# A nanobody against a Bacteroidota rhodanese-like protein

The nanobody covered a patch of the target, a rhodanese-like domain-containing protein from Bacteroidota, where short strands and loops met helices bearing lysines and aliphatic side chains. Nothing was measured in the lab: the structures and the effects of mutations were all computed.

Target sequence: MSILKKLFGVKVTDYNQLIKNGAIIIDVRTSGEYNSGHISGSTNVPLDKIKSKIKKIENLKKPVIFCCASGMRSGQATSIAKSRGVDAYNGGDWSGLKRKINN

Starting nanobody: EVQLVESGGGTVQPGGSLRLSCEVSGTFSSIRRAGWDRQAPGKQRELVATIDSDGSTKYADSVKGRFAISRDKDKNTVYLEMNNLKPEDTAVYYCDVLVRRGPSGLQSLSWGQGTQVTVSS

Backbone model:
């Protein structure tokens, strides 16, 4: 699937460049999951609270990278944010994202 | 961790004044942006005011000329002075901050639990 997406113009995200440009990372897992381990400096906004925080996220005027345990919840959060005009990215699972930004 | 504690809310009559405070504590290097949102019953959360690290401010049209945001860098405290209050200003007011913490200067958003402001005759 990823090779076919690349052939059809799917972009490969450079998370380090986004962070250099002021992006924030929002972890949409539960608070318990976040407290058990997370990317240092990320912000925890559980998925069920995203709609109540969406105005704050919009008003940052910064790119937003969402992450979660597997990529499913962060995909949903990304869709919500994009529908509000946020420059949003699905960063996938938080441990995988952590490795990508530490390289 | 970053902790925010809002205070200064209460009940006032129309035309009255209140000063909200937001004390920011915990582990961070600097506050890059601070702000206040509000949410009235049955309404969506609304941006009220922001202040950036260079001191520049931004206000919702509904509060311009009546509200003033400021900060005290020495105390890591953010203020919202609210003058000429109206019943429409009744809401829970939430402080939020964007701080630098974590590797590579990653910025983190934090917010408080809110303080009630009630304007009633």
């Amino acid at each position: 699937m990823s090779i076919l997406k690349k052939l059809f113009g799917v972009k490969v995200t450079d998370y380090n460049q986004l962070i250099k440009n002021g992006a924030i990372i929002i972890d949409v897992r539960t608070s318990g999951e976040y407290n058990s381990g997370h990317i240092s400096g990320s912000t925890n906004v559980p998925l069920d609270k995203i709609k109540s925080k969406i105005k704050k996220i919009e008003n940052l005027k910064k790119p937003v990278i969402f992450c979660c345990a597997s990529g499913m919840r962060s995909g949903q959060a990304t869709s919500i944010a994009k529908s509000r005009g946020v420059d949003a990215y699905n960063g996938g699972d938080w441990s995988g994202l952590k490795r990508k930004i530490n390289n | 961790e970053v902790q925010l504690v809002e205070s200064g809310g209460g009940t006032v009559q129309p035309g009255g004044s209140l000063r909200l405070s937001c004390e920011v504590s915990g582990t961070f290097s600097s506050i890059r942006r601070a702000g206040w949102d509000r949410q009235a019953p049955g309404k969506q959360r609304e941006l009220v005011a922001t202040i950036d690290s260079d001191g520049s401010t931004k206000y919702a049209d509904s509060v311009k000329g009546r509200f003033a945001i400021s900060r005290d860098k020495d105390k890591n405290t953010v203020y919202l002075e609210m003058n000429n209050l109206k019943p429409e200003d009744t809401a829970v007011y939430y402080c939020d901050v964007l701080v630098r913490r974590g590797p590579s200067g990653l910025q983190s958003l934090s917010w408080g639990q809110g303080t009630q402001v009630t304007v009633s005759s």

Numbering is sequential along each chain and follows no antibody scheme. Each mutant was made from the best design so far and compared with it.

## CDR3 and neighboring CDR1

L98G with L109K was predicted to impair binding severely. Binder Leu98 had rested against target Leu60 and Lys62, while binder Leu109 touched Leu60 and made a backbone hydrogen bond to target Thr43. The mutant could not be placed reliably, perhaps because it lost nonpolar surface and brought a positive charge near target lysines.

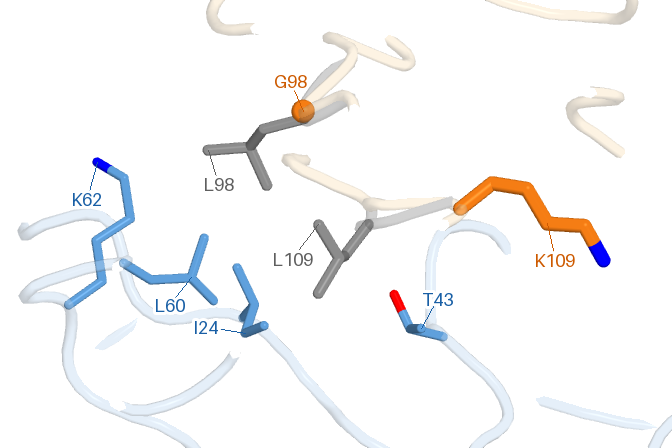
L109K and L98G overlaid on the earlier pose near target Ile24, Thr43, Leu60 and Lys62, with old side chains gray, new ones orange and target residues blue. Here and below, any dashes link polar atoms that lie close in one sampled model; the description keeps to bonds found in a majority of the models.

R33L with G102T came out behind in the prediction. Binder Arg33 had hydrogen-bonded to the backbone of target Asn59 and Leu60, and binder Gly102 had grazed target Ser40. Neither replacement held a steady contact. Losing the arginine's bonds may have outweighed a new one from binder Gln107 to target Gly22.

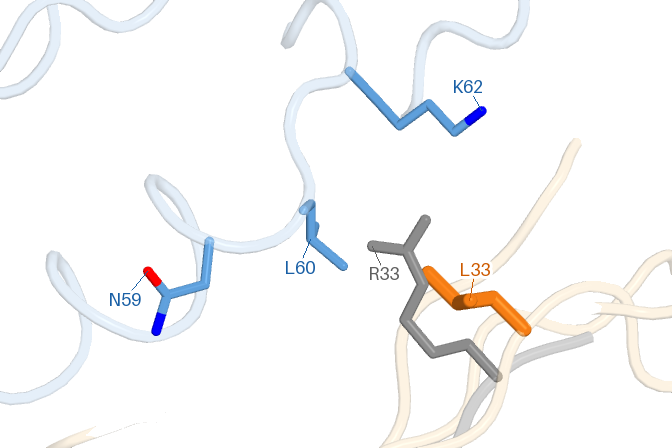
R33L beside target Asn59, Leu60 and Lys62.

D96P and P103S together were computed to be highly unfavorable. Binder Asp96 had lain against target Lys56, whereas binder Pro103 had no lasting contact. No dependable pose emerged; proline removed a complementary charge and may have distorted the base of CDR3.

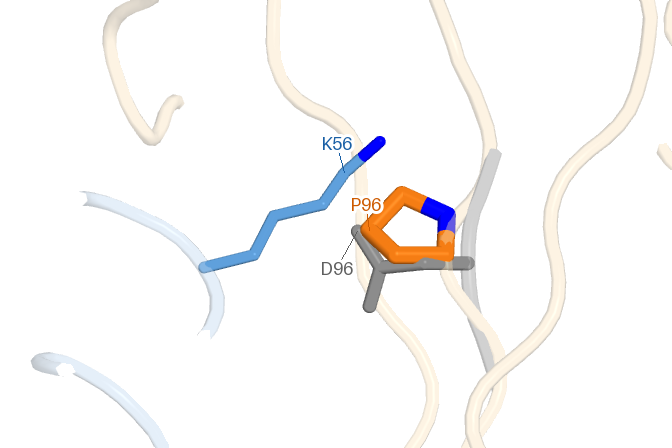
D96P overlaid on the earlier pose near target Lys56.

Combining D96T, R101K and P103S was expected to reduce affinity sharply. Threonine removed the acid beside target Lys56, and lysine replaced an arginine that had leaned on target Gly41. The pose was too uncertain to show which mattered.

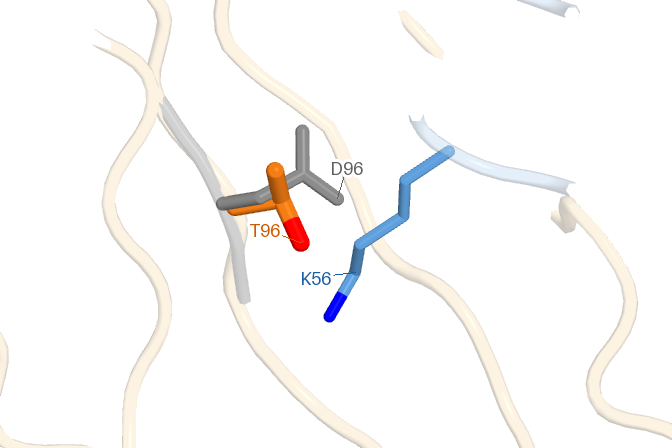
D96T superimposed on the earlier pose beside target Lys56.

D96N with L106F was predicted to be strongly deleterious. Asparagine kept the aspartate's shape without its charge, and phenylalanine enlarged a side chain nestled among target Ile19, Ile25 and Gly41. Either could have accounted for the lack of a reliable pose.

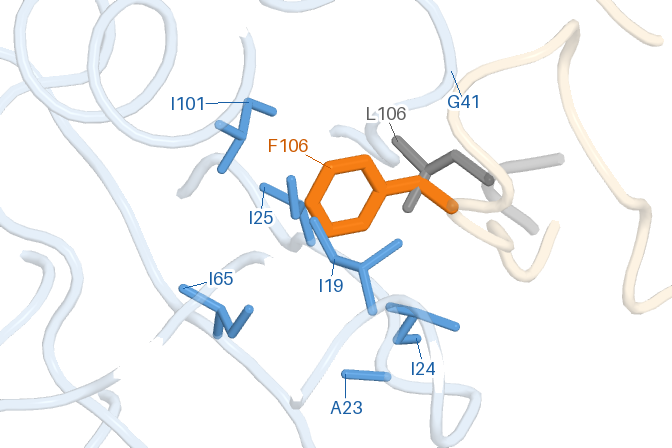
L106F overlaid on the earlier pose among target Ile19, Ile25 and Gly41.

## The CDR3 tip and the stretch beyond it

P103G, Q107P and S108T came out far behind in the prediction. Binder Gln107 and Ser108 had only brushed the target, around Gly41. The mutant had no trustworthy pose, possibly because proline constrained the backbone between binder Leu106 and Leu109.

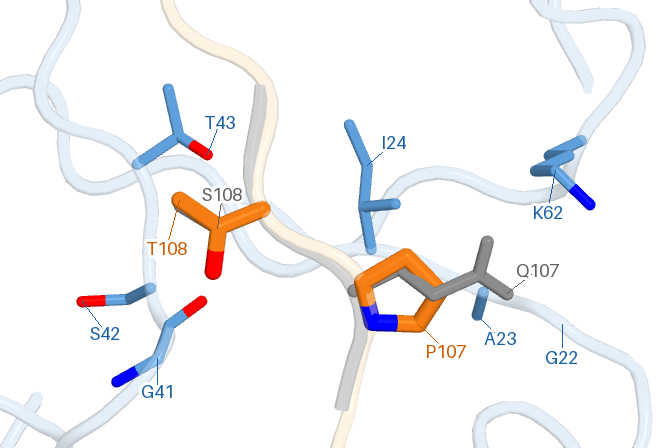
Q107P and S108T on the earlier pose near target Ile24, Gly41 and Thr43.

T57I, P103G and G105R were together predicted to improve binding greatly, and all were carried forward. Where binder Gly105 had made no steady contact, Arg105 hydrogen-bonded to target Asn16 and lay against Ile19, pairing a polar tip and a long aliphatic stem with a mixed helical surface. Binder Gly103 skimmed target Asn103, binder Ile57 had no lasting contact, and binder Arg101 stopped packing against target Gly41. The new arginine seemed the likeliest cause, although it was not tested alone.

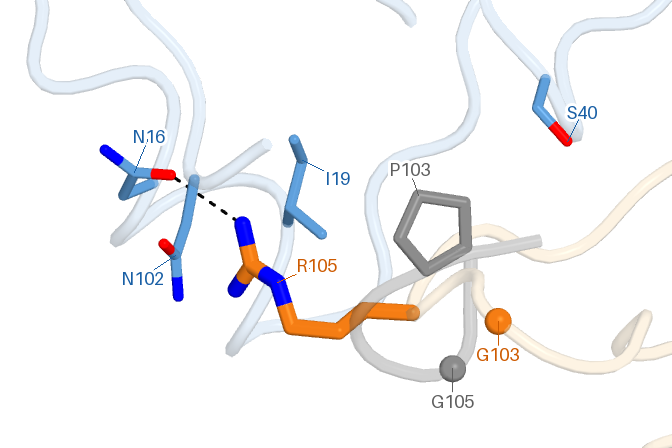
G105R and P103G with target Asn16, Ile19, Ser40 and Asn102.

L98V, Q107D and L109N were computed to be very unfavorable against the new best design so far. Both leucines had touched target Leu60, with binder Leu109 also reaching target Lys56. The shorter valine and polar asparagine probably covered that patch poorly, though the complex could not be modelled with confidence.

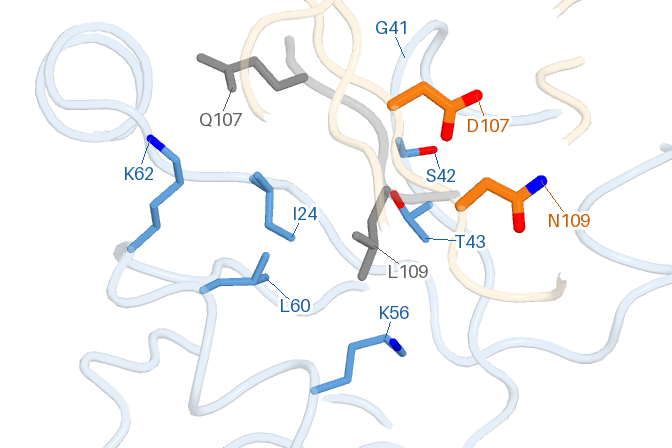
Q107D and L109N on the earlier pose near target Ile24, Thr43, Lys56 and Leu60.

Pairing L106F with L109M was expected to reduce affinity substantially. Both residues kept their old contacts, with binder Phe106 adding target Ile39, Ser40 and Ile101, and binder Met109 adding target Ile24. Binder Arg105, however, lost its packing against target Ile19. The larger side chains may have shifted the loop, so that touching more did not mean fitting better.

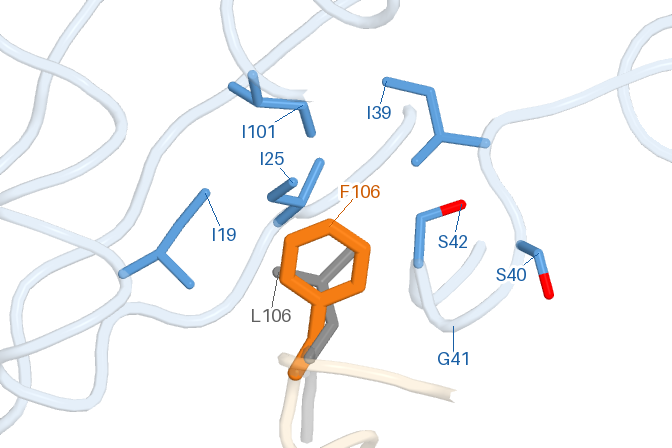
L106F among target Ile19, Ile25, Ile39, Ser40 and Ile101.

The mutant carrying F28S, S29F and Q107P fell far behind in the prediction. Neither CDR1 position held a target contact before or after. Binder Pro107 settled against target Ile24, which glutamine had only grazed, but binder Leu98 lost contact with target Leu60, suggesting a displaced CDR3.

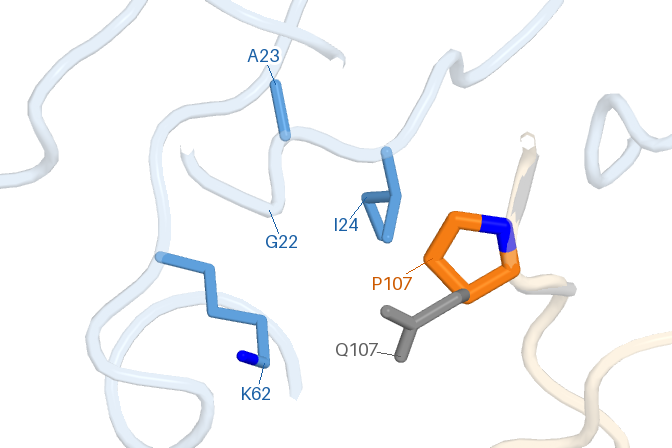
Q107P near target Gly22, Ala23, Ile24 and Lys62.

S30T with S108T was predicted to be beneficial, and both mutations were kept in the best design so far. Binder Thr108 hydrogen-bonded to the backbone of target Gly41 just as serine had, and binder position 30 still had no steady partner. The contacts did not explain the gain, although threonine's branched side chain might have steadied the local backbone.

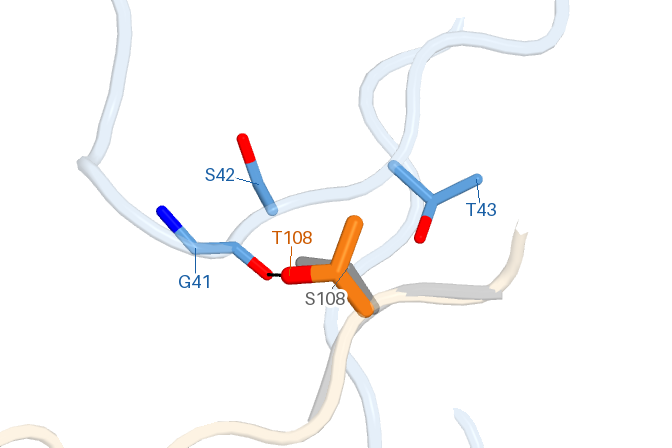
S108T beside target Gly41, Ser42 and Thr43.

## The surface around target Ile24, Leu60 and Lys62

R33E with Q107P was computed to be unfavorable. Binder Glu33 formed a salt bridge with target Lys62, replacing a like-charge encounter but giving up the arginine's hydrogen bond to the Leu60 backbone. Binder Pro107 met target Ile24, and binder Ser104 and Arg105 gained hydrogen bonds to target Ser40 and Asn103, respectively. These gains apparently did not offset the losses, which included the packing of binder Leu98 against target Leu60 and of binder Leu109 against target Lys56.

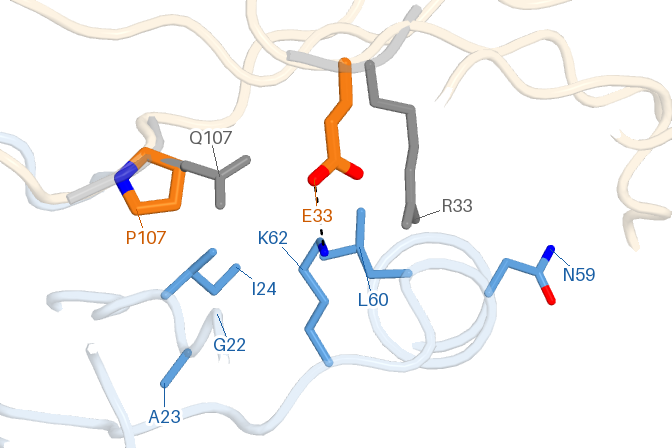
Q107P and R33E with target Ile24, Asn59, Leu60 and Lys62.

R33E, L98F and Q107P were predicted to impair binding severely. Here a bulky ring also replaced the leucine that had fitted against target Leu60 and Lys62. Crowding was plausible, but no reliable pose was available to show it.

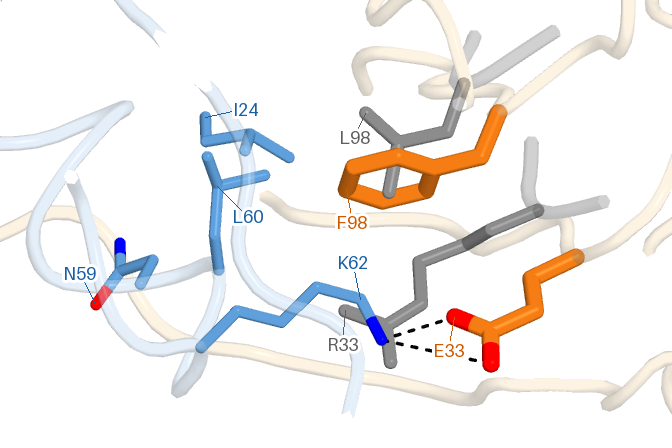
L98F and R33E near target Ile24, Asn59, Leu60 and Lys62.

For R101N with L109Q, a large reduction in affinity was expected. Binder Arg101 had only skimmed target Ser40, whereas binder Leu109 had rested on target Lys56 and Leu60. The polar glutamine was therefore the likelier cause, though the mutant's placement was uncertain.

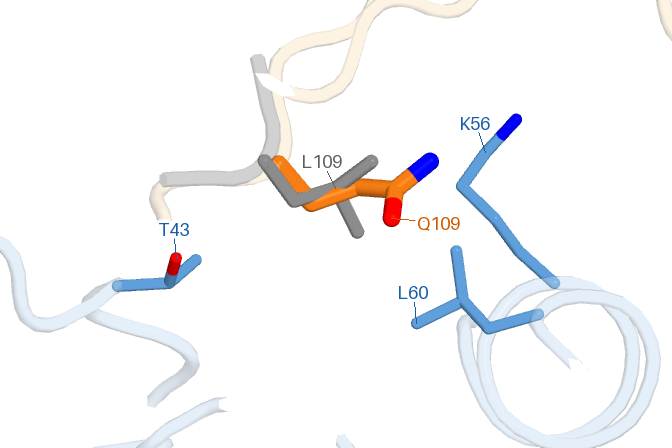
L109Q overlaid on the earlier pose near target Thr43, Lys56 and Leu60.

The combination of R33H, L106M and L109N was predicted to be highly deleterious. It altered the residue bonded to the target Leu60 backbone, along with the leucines facing target Ile19 and Leu60. No convincing pose resulted; shorter reach, greater flexibility and added polarity, respectively, could each have contributed.

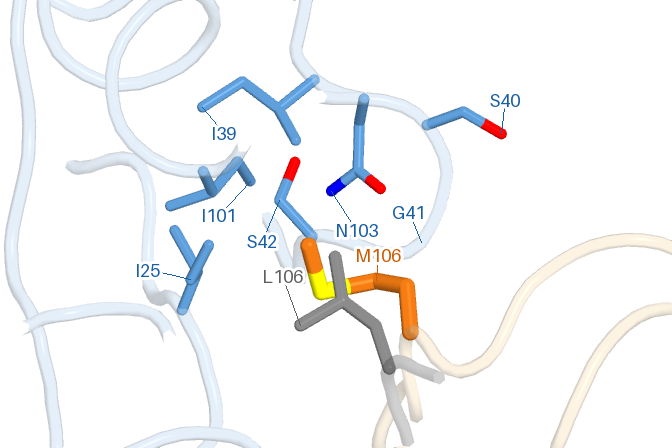
L106M on the earlier pose among target Ile25, Ile39, Gly41 and Ile101.

S29F with Q107P came out far behind in the prediction. Binder Phe29 found no steady partner, while binder Pro107 again met target Ile24 and binder Leu98 again left target Leu60. A new hydrogen bond from binder Arg105 to the backbone of target Ile101 apparently could not compensate.

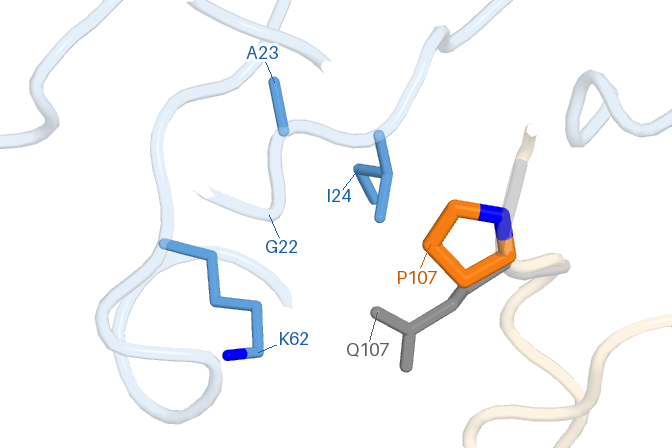
Q107P beside target Gly22, Ala23, Ile24 and Lys62.

A34M, L98F and Q107P were computed to be strongly unfavorable. Binder Ala34 had held no target contact, and the mutant's pose was unresolved. A larger residue facing target Leu60 and Lys62, combined with a stiffer backbone, may have kept CDR3 from seating.

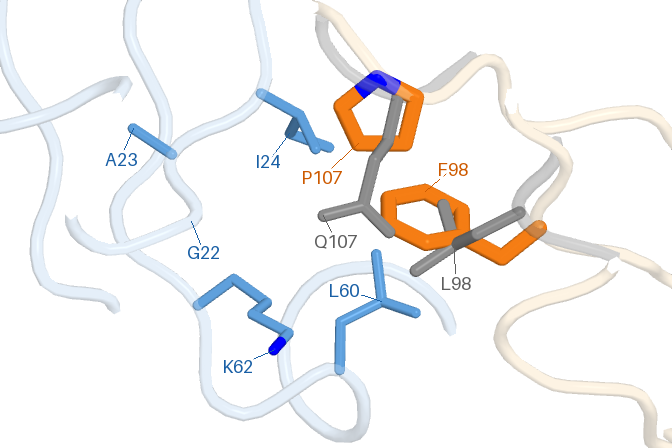
L98F and Q107P with target Ile24, Leu60 and Lys62.

Together, L98N, R105K and L109I were expected to reduce affinity greatly. They changed the polarity or branching of the leucines over target Leu60 and shortened the side chain reaching the target Asn16 backbone. No reliable complex emerged, and their effects could not be separated.

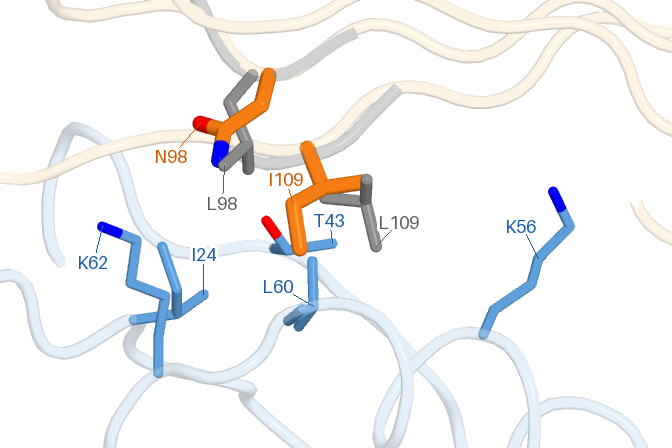
L109I and L98N on the earlier pose near target Thr43, Lys56, Leu60 and Lys62.

## The whole interface

The best design overall carried T57I, P103G, G105R, S30T and S108T. It came out far ahead of the start in the prediction, with a confidently modelled interface.

Final nanobody: EVQLVESGGGTVQPGGSLRLSCEVSGTFSTIRRAGWDRQAPGKQRELVATIDSDGSIKYADSVKGRFAISRDKDKNTVYLEMNNLKPEDTAVYYCDVLVRRGGSRLQTLSWGQGTQVTVSS

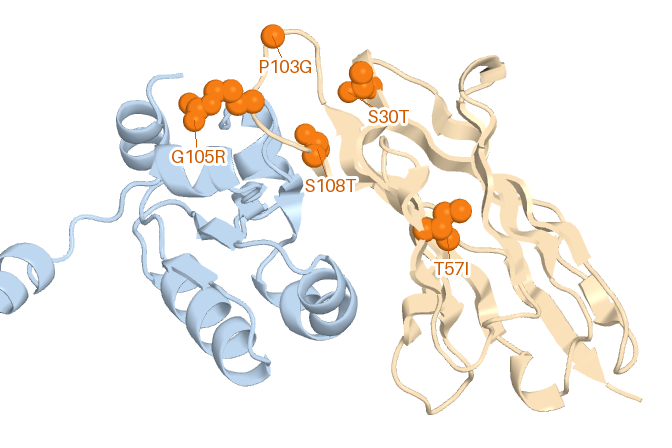
The final complex, with the target pale blue, the binder pale orange and side chains that differ from the start as orange spheres.

The predictions favored a CDR3 anchored by leucines: binder Leu98 and Leu109 over target Leu60 and its neighboring lysines, and binder Leu106 against target Ile19, Ile25 and Gly41. Hydrogen bonds ran from binder Thr108 to target Gly41 and from the binder Leu109 backbone to target Thr43. Long hydrogen-bond donors were preferred at binder Arg105 and Arg33, reaching the backbones of target Asn16 and Leu60. Acidic binder Asp37 and Asp96 formed salt bridges with target Lys56, and aromatic binder Trp111 covered target Thr43 and Lys53.

Because mutations always came in groups, each positional preference remained an inference. The predictions favored keeping those leucines over smaller, polar or bulkier replacements, and retaining binder Arg33 and the charge at binder Asp96. They also favored avoiding proline at binder position 107, which accompanied the loss of Leu98's contact with target Leu60 whenever a pose could be modelled confidently.